# Side-chain swaps in a nanobody directed at a DUF4936 protein

A protein surface that mixes acidic, basic and nonpolar groups poses a difficult chemical problem. A binder must cover the nonpolar patches while repaying the charged groups for the water they lose, and a side chain suited to one neighbor may repel the next. The target here, a DUF4936 family protein from Pseudomonadota, presented such a surface.

Target sequence: MVSYYIYYRVRPDLAPSAARATLGALQAALARRTGVRGRLLHRADDAATFMEIYDDVSDADRFEDALRDEVDAHRADELLVPGTSRHMERFVPCA

Starting nanobody: EVQLQASGGGLVQAGGSLRLSCAASGRTSFTGGEAWFRQAPGKEREFVTAIRWSGSRTSYTDSVKGRFTISRDNAKNTVYLEMNSLKPEDTAVYYCATTKSWQSGLSRDEDSYDYWGQGTQVTVSS

A model of the two together, with the target as the first chain:
């Protein structure tokens, strides 16, 4: 099982509610396709820096394919500060 | 920063087998996957095979399908290339490569890969 932690900063000229709406729609589509429900957080001191969390994913290839598709379908990369990317970290159980 | 070390090359007769290894050091949890490319003397570097980080999705160039197998051992942070039924046209320097973007796995385009090993020579005699 893999847990995913994905973080990035959205352009500060976007309305925060518009960014959250796009990211929420992305996560809803992921949940429909994969059964994986994500969480969306932002830094306590920076509402433009987001964290997406997807816990205990059993089929990493299928999930990452779906995530890539939904990032493209929702044009989520266009929300980001130009020249930056969606950073991803994969975590597995210690034991 | 990721460092890649390719090994396992050598001289082998046509019809023989070799196993290449690509050991990664540094932080690799973000990568989309790894690939092998090869470059024969006087030729451009060409795609051979790629594997996703999770190890279950692969891509192969047509000339190696059924003869070459790529695999990944995530615990050892190592990618392998099993080469069987080797032909003289397989003679090349083999390079392993990885991406820094999880979105770029299985790409056949060498420009999608950010970190490269030094290469290992494979020579297949007739």
């Amino acid at each position: 099982m893999v847990s995913y932690y994905i973080y990035y900063r959205v352009r500060p000229d976007l309305a925060p509610s518009a960014a959250r709406a796009t990211l929420g729609a992305l996560q809803a589509a992921l949940a429909r396709r994969t059964g994986v429900r994500g969480r969306l957080l932002h830094r306590a001191d920076d509402a433009a820096t987001f964290m997406e969390i997807y816990d205990d994913v059993s089929d990493a290839d299928r999930f990452e394919d779906a995530l890539r598709d939904e990032v493209d379908a929702h044009r989520a990369d266009e929300l980001l500060v130009p020249g930056t990317s969606r950073h991803m970290e994969r975590f597995v159980p210690c034991a | 920063e990721v460092q890649l070390q390719a090994s396992g090359g050598g001289l082998v007769q046509a019809g023989g087998s070799l196993r290449l290894s690509c050991a990664a050091s540094g932080r690799t949890s973000f990568t989309g996957g790894e690939a092998w490319f090869r470059q024969a003397p006087g030729k451009e570097r060409e795609f051979v095979t790629a594997i996703r980080w999770s190890g279950s999705r692969t891509s192969y160039t047509d000339s190696v399908k059924g003869r070459f197998t790529i695999s990944r051992d995530n615990a050892k942070n190592t990618v392998y290339l099993e080469m069987n039924s080797l032909k003289p046209e397989d003679t090349a320097v083999y390079y392993c490569a990885t991406t820094k973007s999880w979105q770029s796995g299985l790409s056949r385009d060498e420009d999608s890969y950010d970190y490269w090993g030094q290469g290992t020579q494979v020579t297949v005699s007739s």

Residues are numbered sequentially along each chain, without an antibody numbering scheme. Every structure and every effect on binding was computed, and none was measured.

On the target, a helical stretch carried Asp61, Glu64, Asp65, Leu67 and Arg68, and a strand carried Met88, Glu89 and Arg90. The starting nanobody met the strand with CDR1, the helical aspartates with CDR2, and the region around Arg68 with CDR3. All swaps were made in the binder, and each mutant was built from and compared with the best design so far, called the reference.

## Tryptophan 53 to glutamate

Carrying Glu53, the binder was predicted to bind less readily. Trp53 of CDR2 had rested against the target's Val2 and Arg90. The mutant could not be placed reliably, but glutamate plausibly lacked the broad surface that an indole ring offers to nonpolar atoms.

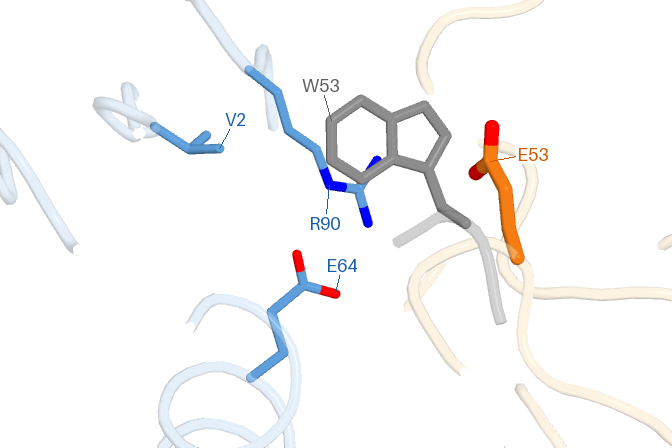
Tryptophan 53 to glutamate, with the old side chain in gray, the new one in orange and the target's Val2, Glu64 and Arg90 in blue. Here and below, any dashes link polar atoms that lie close in one sampled model; some don't hold up in repeat predictions, and the text doesn't count them.

## Arginine 52 to proline

With Pro52 in place, modelled binding was far looser. Arg52 had formed a salt bridge to the target's Asp65, despite lying near the similarly charged Arg68. No dependable pose emerged. Proline removed the charge and restricted the backbone, and either effect could have mattered.

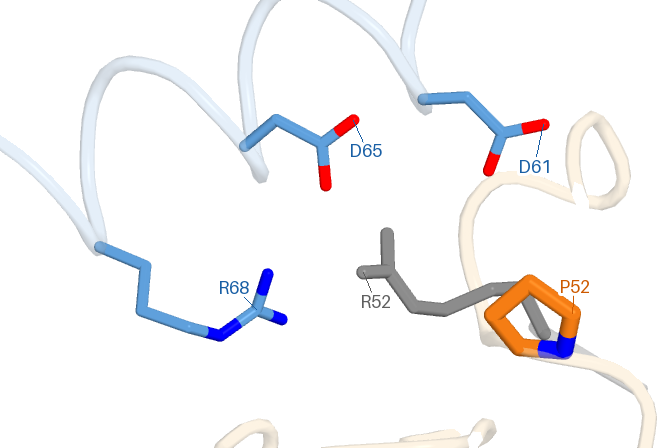
Arginine 52 to proline, laid onto the earlier design's pose, near the target's Asp61, Asp65 and Arg68.

## Serine 56 to aspartate and arginine 57 to asparagine

The Asp56/Asn57 mutant was predicted to be much the weaker binder. Ser56 had hydrogen-bonded to the target's Asp61, while Arg57 lay against that residue and paired with Asp65. The new pose was uncertain, but adding an acid and removing a base beside these carboxylates probably spoiled the charge match.

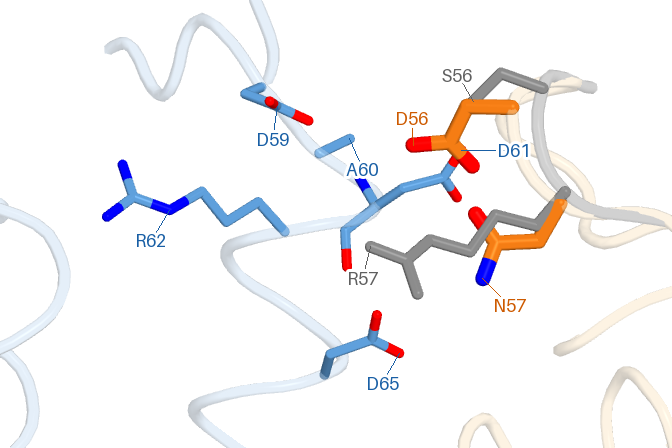
Serine 56 to aspartate and arginine 57 to asparagine, laid onto the earlier design's pose, near the target's Asp61, Arg62 and Asp65.

## Threonine 31 to glutamine and tryptophan 53 to valine

Gln31 and Val53 together loosened the computed hold, and the mutant found no convincing placement. Thr31 had bonded to the target's Arg90 through a backbone group, an interaction that need not depend on threonine. Losing the Trp53 ring again was a likely cause, although this pair could not establish it.

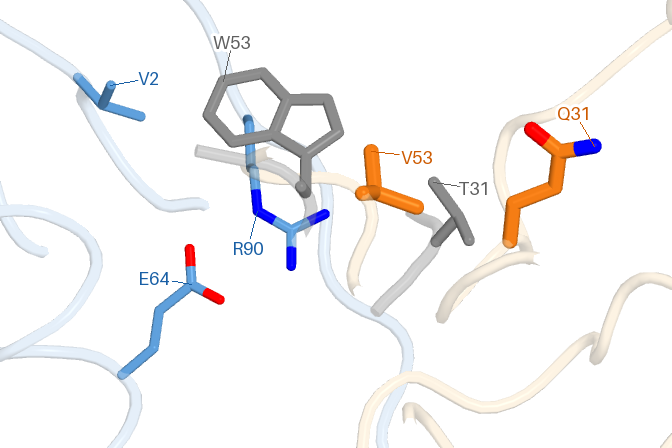
Threonine 31 to glutamine and tryptophan 53 to valine, near the target's Val2, Glu64 and Arg90.

## Glycine 32 to glutamine and arginine 52 to serine

Bearing Gln32 and Ser52, the binder was expected to bind less readily, and its pose was unresolved. Gly32 had only grazed the target's Arg90, so glutamine may have crowded that spot, while serine could not reproduce the salt bridge from Arg52 to the target's Asp65.

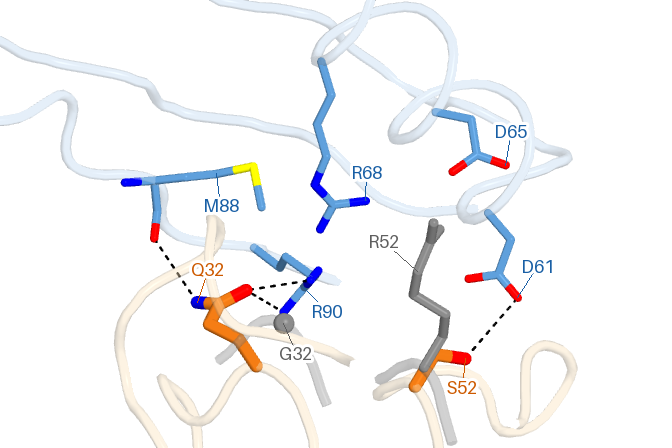
Glycine 32 to glutamine and arginine 52 to serine, near the target's Asp65, Arg68, Met88 and Arg90.

## Arginine 27 to proline and serine 29 to threonine

With Pro27 and Thr29, predicted binding remained about as before. Arg27 had paired with the target's Glu89, and Ser29 had hydrogen-bonded to Glu89 and Arg90; neither replacement kept a lasting contact. In CDR3, Trp102 left the target's Glu64 but bonded to its Arg86 backbone, and Gln103 bonded to its Asp77, perhaps in compensation.

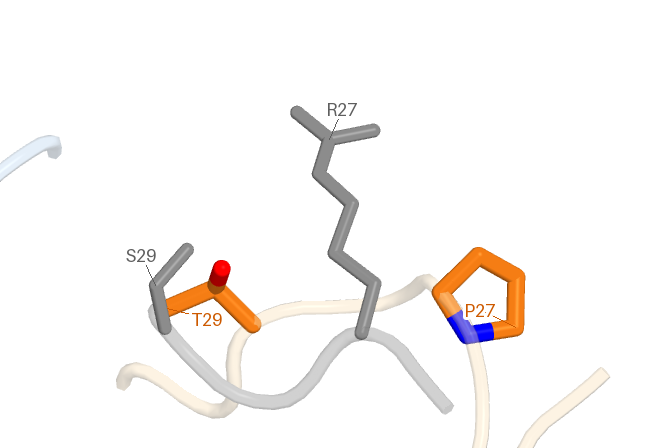
Arginine 27 to proline and serine 29 to threonine, with the old binder laid onto the new pose and no target residue close enough to draw.

## Arginine 27 to aspartate

The Asp27 mutant was computed to be neither appreciably stronger nor weaker. The salt bridge to the target's Glu89 vanished along with the Ser29 hydrogen bonds, and CDR3 rearranged its contacts as in the preceding mutant. Tolerance of a full charge reversal suggested that this salt bridge was dispensable.

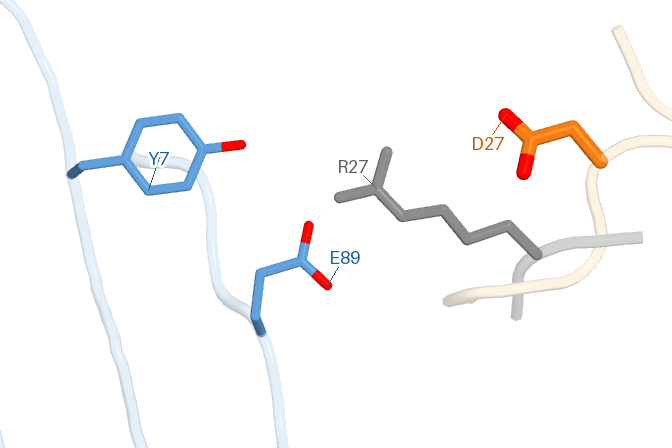
Arginine 27 to aspartate, near the target's Tyr7 and Glu89.

## Serine 29 to threonine and glutamine 103 to valine

Thr29 and Val103 left the modelled hold much as it was. Thr29 merely brushed the target's His87 and Met88, and Val103 lost the backbone hydrogen bond between Gln103 and the target's Arg68. The binder's Phe30 settled against Glu64, Arg68 and Met88 as Trp102 withdrew from Glu64 and Met88, so one aromatic ring may have substituted for another.

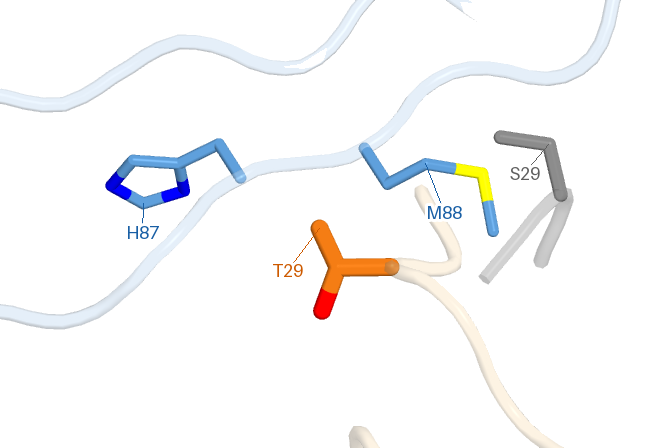
Serine 29 to threonine, with the old binder laid onto the new pose, near the target's His87 and Met88.

## Glycine 105 to phenylalanine

Carrying Phe105, the binder was predicted to bind more readily, and this mutant became the reference. Gly105 of CDR3 had made no lasting contact, whereas the new ring lay against the target's Arg68, and the binder's Arg52 also closed on Asp61. An aromatic face suits both the aliphatic stem and the flat cationic tip of arginine, which may explain the gain.

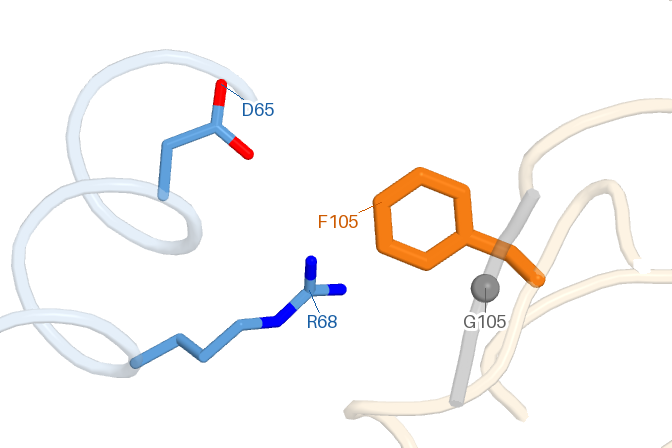
Glycine 105 to phenylalanine, near the target's Asp65 and Arg68.

## Arginine 27 to tyrosine and glycine 32 to tryptophan

With Tyr27 and Trp32, computed binding was looser. Tyr27 gave up the salt bridge to the target's Glu89. Trp32 spread over the target's Tyr4, Met88, Glu89 and Arg90 and bonded to the Met88 backbone, while Gln103 reached Asp77. However, Ser29 lost its backbone bond to Arg90 and Trp102 left Glu64. Since position 27 had tolerated other swaps, the bulky ring may have displaced better interactions than it made.

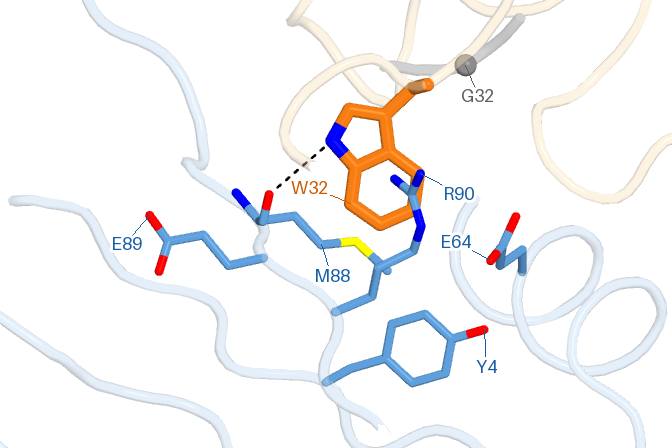
Glycine 32 to tryptophan, near the target's Tyr4, Met88, Glu89 and Arg90.

## Glutamine 103 to glutamate

The Glu103 mutant was predicted to be the stronger binder and became the reference. In the Phe105 design, Gln103 had only skimmed the target's Arg68 and Val71. Glu103 lay against Arg68 and made a backbone hydrogen bond with it. The binder's Arg52 no longer sat near Arg68, although Ser29 lost its backbone bond to Arg90. A negative charge beside arginine was plausibly favorable, even though no salt bridge appeared.

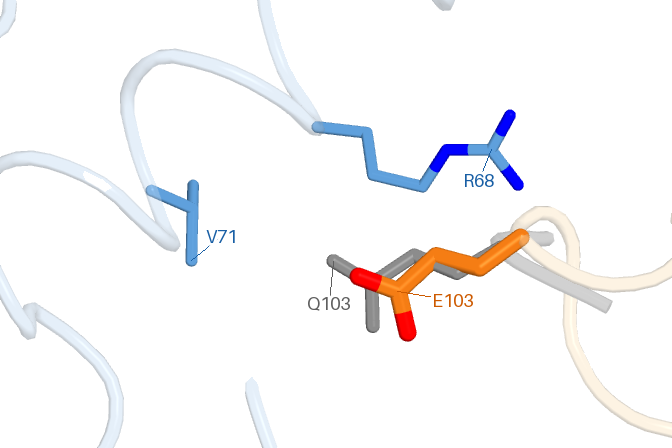
Glutamine 103 to glutamate, near the target's Arg68 and Val71.

## Serine 54 to leucine and arginine 57 to methionine

Leu54 and Met57 left the modelled hold far looser, with no trustworthy pose. Ser54 had hydrogen-bonded to the target's Asp61, while Arg57 by now only grazed Asp65. Nonpolar side chains probably offered these carboxylates nothing in exchange for displaced water.

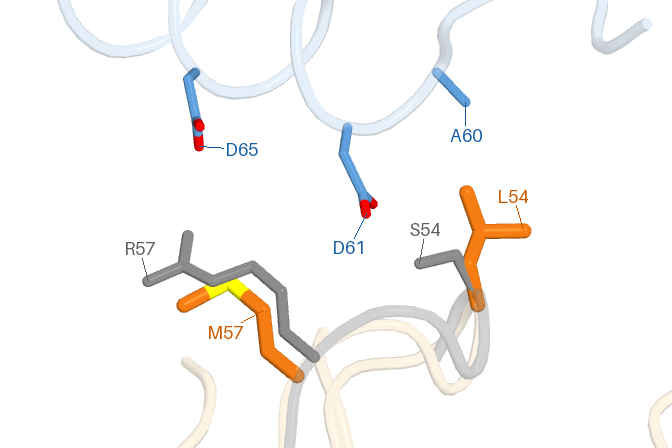
Serine 54 to leucine and arginine 57 to methionine, near the target's Ala60, Asp61 and Asp65.

## Glycine 32 to glutamine and serine 54 to glycine

Bearing Gln32 and Gly54, the binder was expected to bind far less readily and could not be positioned with confidence. The swaps added bulk where Gly32 had made no stable contact and removed the Ser54 hydroxyl that served the target's Asp61. Their effects could not be separated.

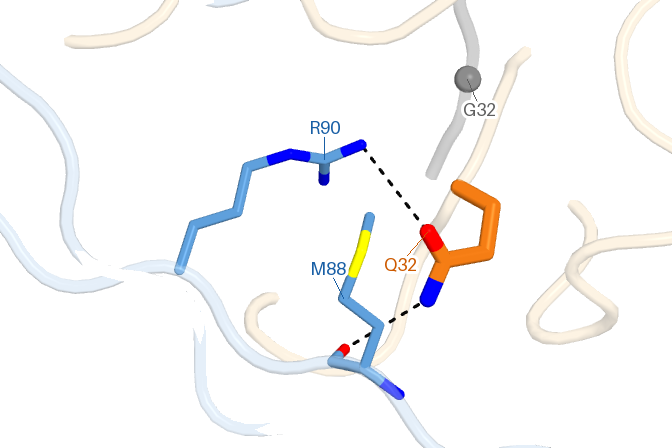
Glycine 32 to glutamine, near the target's Met88 and Arg90.

## Arginine 52 to asparagine and serine 54 to asparagine

With Asn52 and Asn54, predicted binding was far looser and the pose indeterminate. In the reference, Arg52 formed salt bridges to the target's Asp61 and Asp65, and Ser54 bonded to Asp61. Asparagine can donate hydrogen bonds, but polarity alone apparently did not replace the charge and reach of arginine or the compact fit of serine.

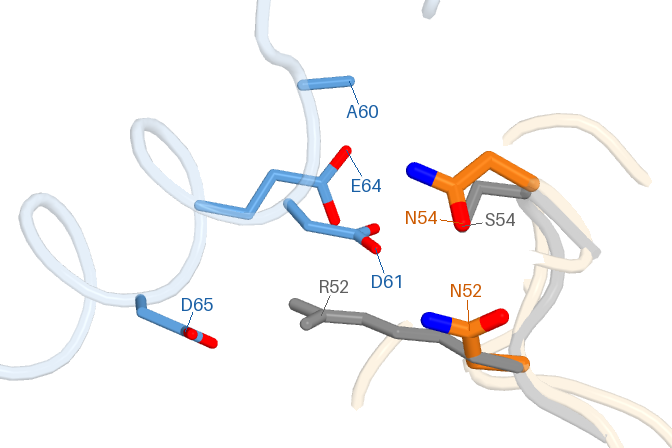
Arginine 52 and serine 54 to asparagine, laid onto the earlier design's pose, near the target's Asp61, Glu64 and Asp65.

## Phenylalanine 30 to valine and serine 56 to asparagine

The Val30/Asn56 mutant was computed to be the stronger binder and became the reference. Phe30 had only brushed the target's Met88 and Arg90, whereas Val30 nestled against Met88, Glu89 and Arg90. Asn56 lost the hydrogen bond from Ser56 to the target's Asp61, and Ser29 lost a backbone bond to Arg90. A closer fit of the smaller valine to the strand was a possible explanation, although neither swap was tested alone.

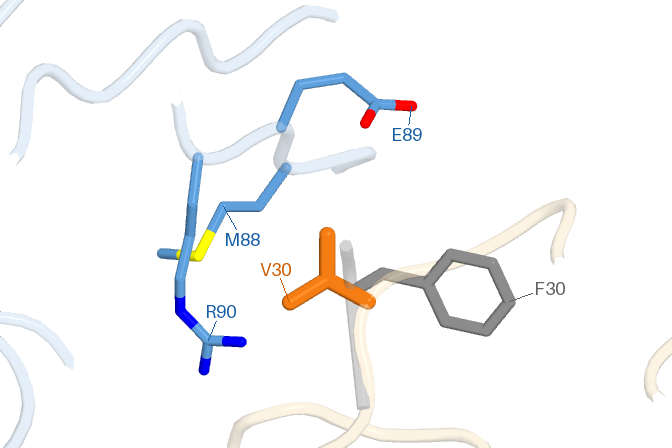
Phenylalanine 30 to valine, near the target's Met88, Glu89 and Arg90.

## Asparagine 56 to serine and serine 101 to alanine

Ser56 and Ala101 left the predicted hold essentially unchanged. Serine restored the hydrogen bond to the target's Asp61, and position 101 made no persistent contact before or after. Unless the swaps offset each other, that bond mattered little, which pointed to Val30 as the source of the preceding gain.

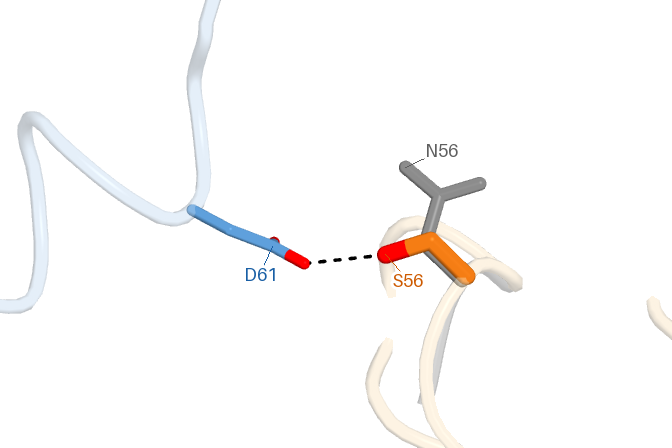
Asparagine 56 to serine, near the target's Asp61.

## Serine 29 to aspartate and phenylalanine 105 to leucine

Carrying Asp29 and Leu105, the binder was predicted to bind far less readily. Ser29 no longer made a regular contact, but Asp29 brought a negative charge close to the target's Glu89. Leu105 touched the helix only lightly, as Phe105 did by this stage, and Glu103 came away from the target's Arg68. New CDR2 contacts with Asp61 and Val2 did not compensate. Charge repulsion and loss of the ring were both plausible causes.

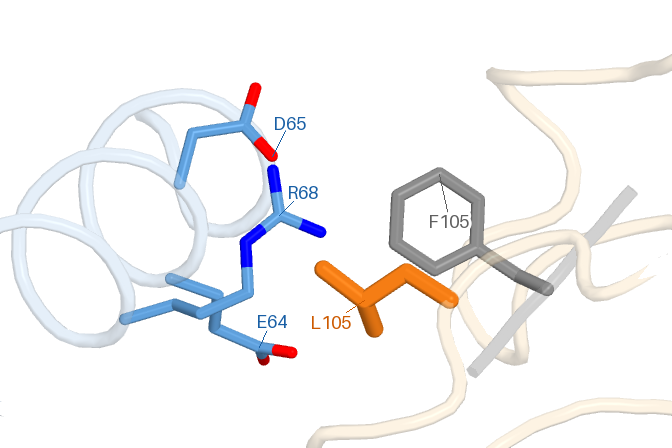
Phenylalanine 105 to leucine, near the target's Glu64, Asp65 and Arg68.

## Valine 30 to isoleucine

With Ile30, modelled binding was about as before. Isoleucine lay against the target's Met88, Glu89 and Arg90 just as valine had, so its extra carbon seemed to be accommodated without benefit.

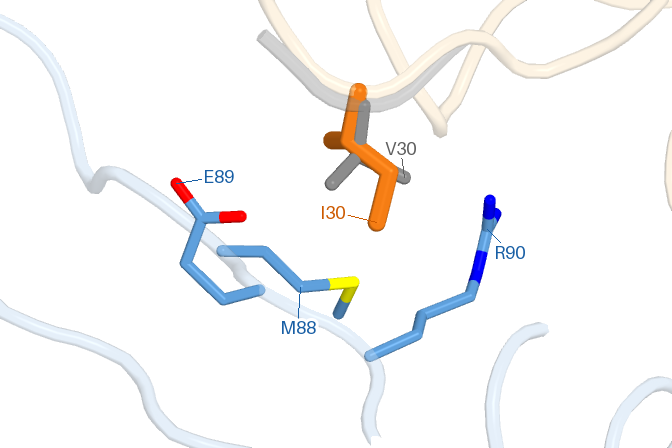
Valine 30 to isoleucine, near the target's Met88, Glu89 and Arg90.

## Valine 30 to isoleucine and glycine 32 to glutamine

The Ile30/Gln32 mutant was predicted to be much the weaker binder. Gln32 gained a hydrogen bond to the target's Arg90, but Ile30 left the strand and Thr31 lost its backbone bond to Arg90. CDR2 also shifted, gaining contacts with the target's Asp61 while Arg52 lost its packing there and Trp53 left Ala60. Because Ile30 alone had been tolerated, Gln32 was implicated, probably by unseating CDR1.

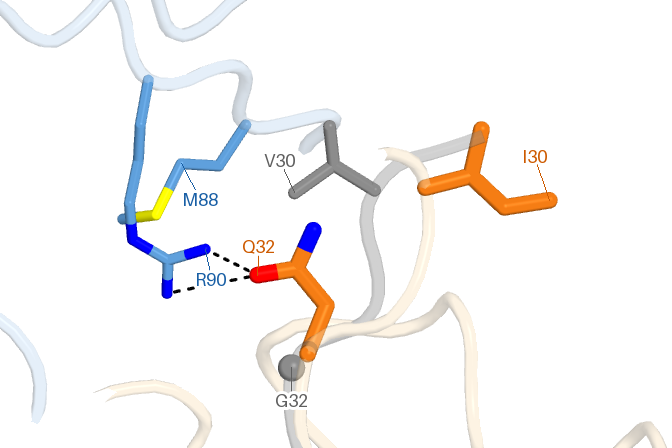
Valine 30 to isoleucine and glycine 32 to glutamine, with the old binder laid onto the new pose, near the target's Met88 and Arg90.

## The final design and the preferences of the site

The best design overall carried phenylalanine 30 to valine, serine 56 to asparagine, glutamine 103 to glutamate and glycine 105 to phenylalanine. It was predicted to bind far better than the starting nanobody, although confidence in its modelled interface was only moderate.

Final nanobody: EVQLQASGGGLVQAGGSLRLSCAASGRTSVTGGEAWFRQAPGKEREFVTAIRWSGNRTSYTDSVKGRFTISRDNAKNTVYLEMNSLKPEDTAVYYCATTKSWESFLSRDEDSYDYWGQGTQVTVSS

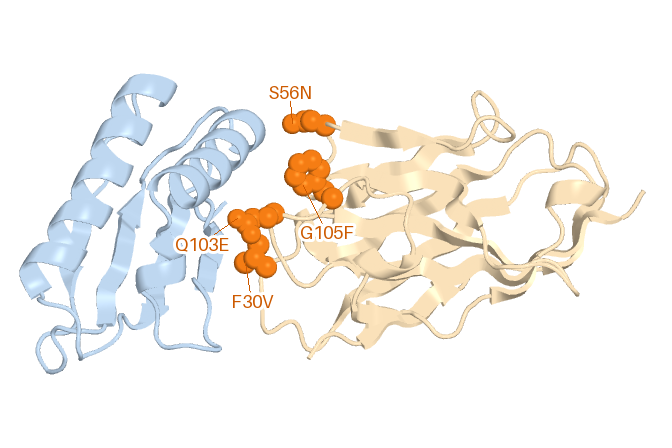
The whole final complex, with the target in pale blue, the binder in pale orange and side chains that differ from the start as orange spheres.

Opposite the target's Asp61 and Asp65, the predictions favored a long cation, Arg52, and a small hydrogen-bond donor, Ser54, even though Arg52 again lay near the target's Arg68 in the final model. They also favored a large ring at binder position 53, where tryptophan finally lay against the target's Ala60, Glu64 and Arg90 and hydrogen-bonded to Glu64.

In CDR3, Trp102 covered the target's Glu64, Leu67, Arg68 and Met88, although it was never swapped and its importance was inferred from contacts alone. Around Arg68, the predictions favored an acid at binder position 103 and an aromatic ring at 105. Along the target's strand, they favored a branched aliphatic residue at binder position 30, beside the backbone bond from Thr31 to Arg90, and glycine at 32. Position 27 was permissive, and position 56 appeared to accept serine or asparagine.

The changes to avoid, judged partly from paired swaps, were replacing Arg52, Trp53 or Ser54, adding bulk at position 32, and placing acidic or nonpolar side chains opposite the target's aspartates or an acid beside its Glu89.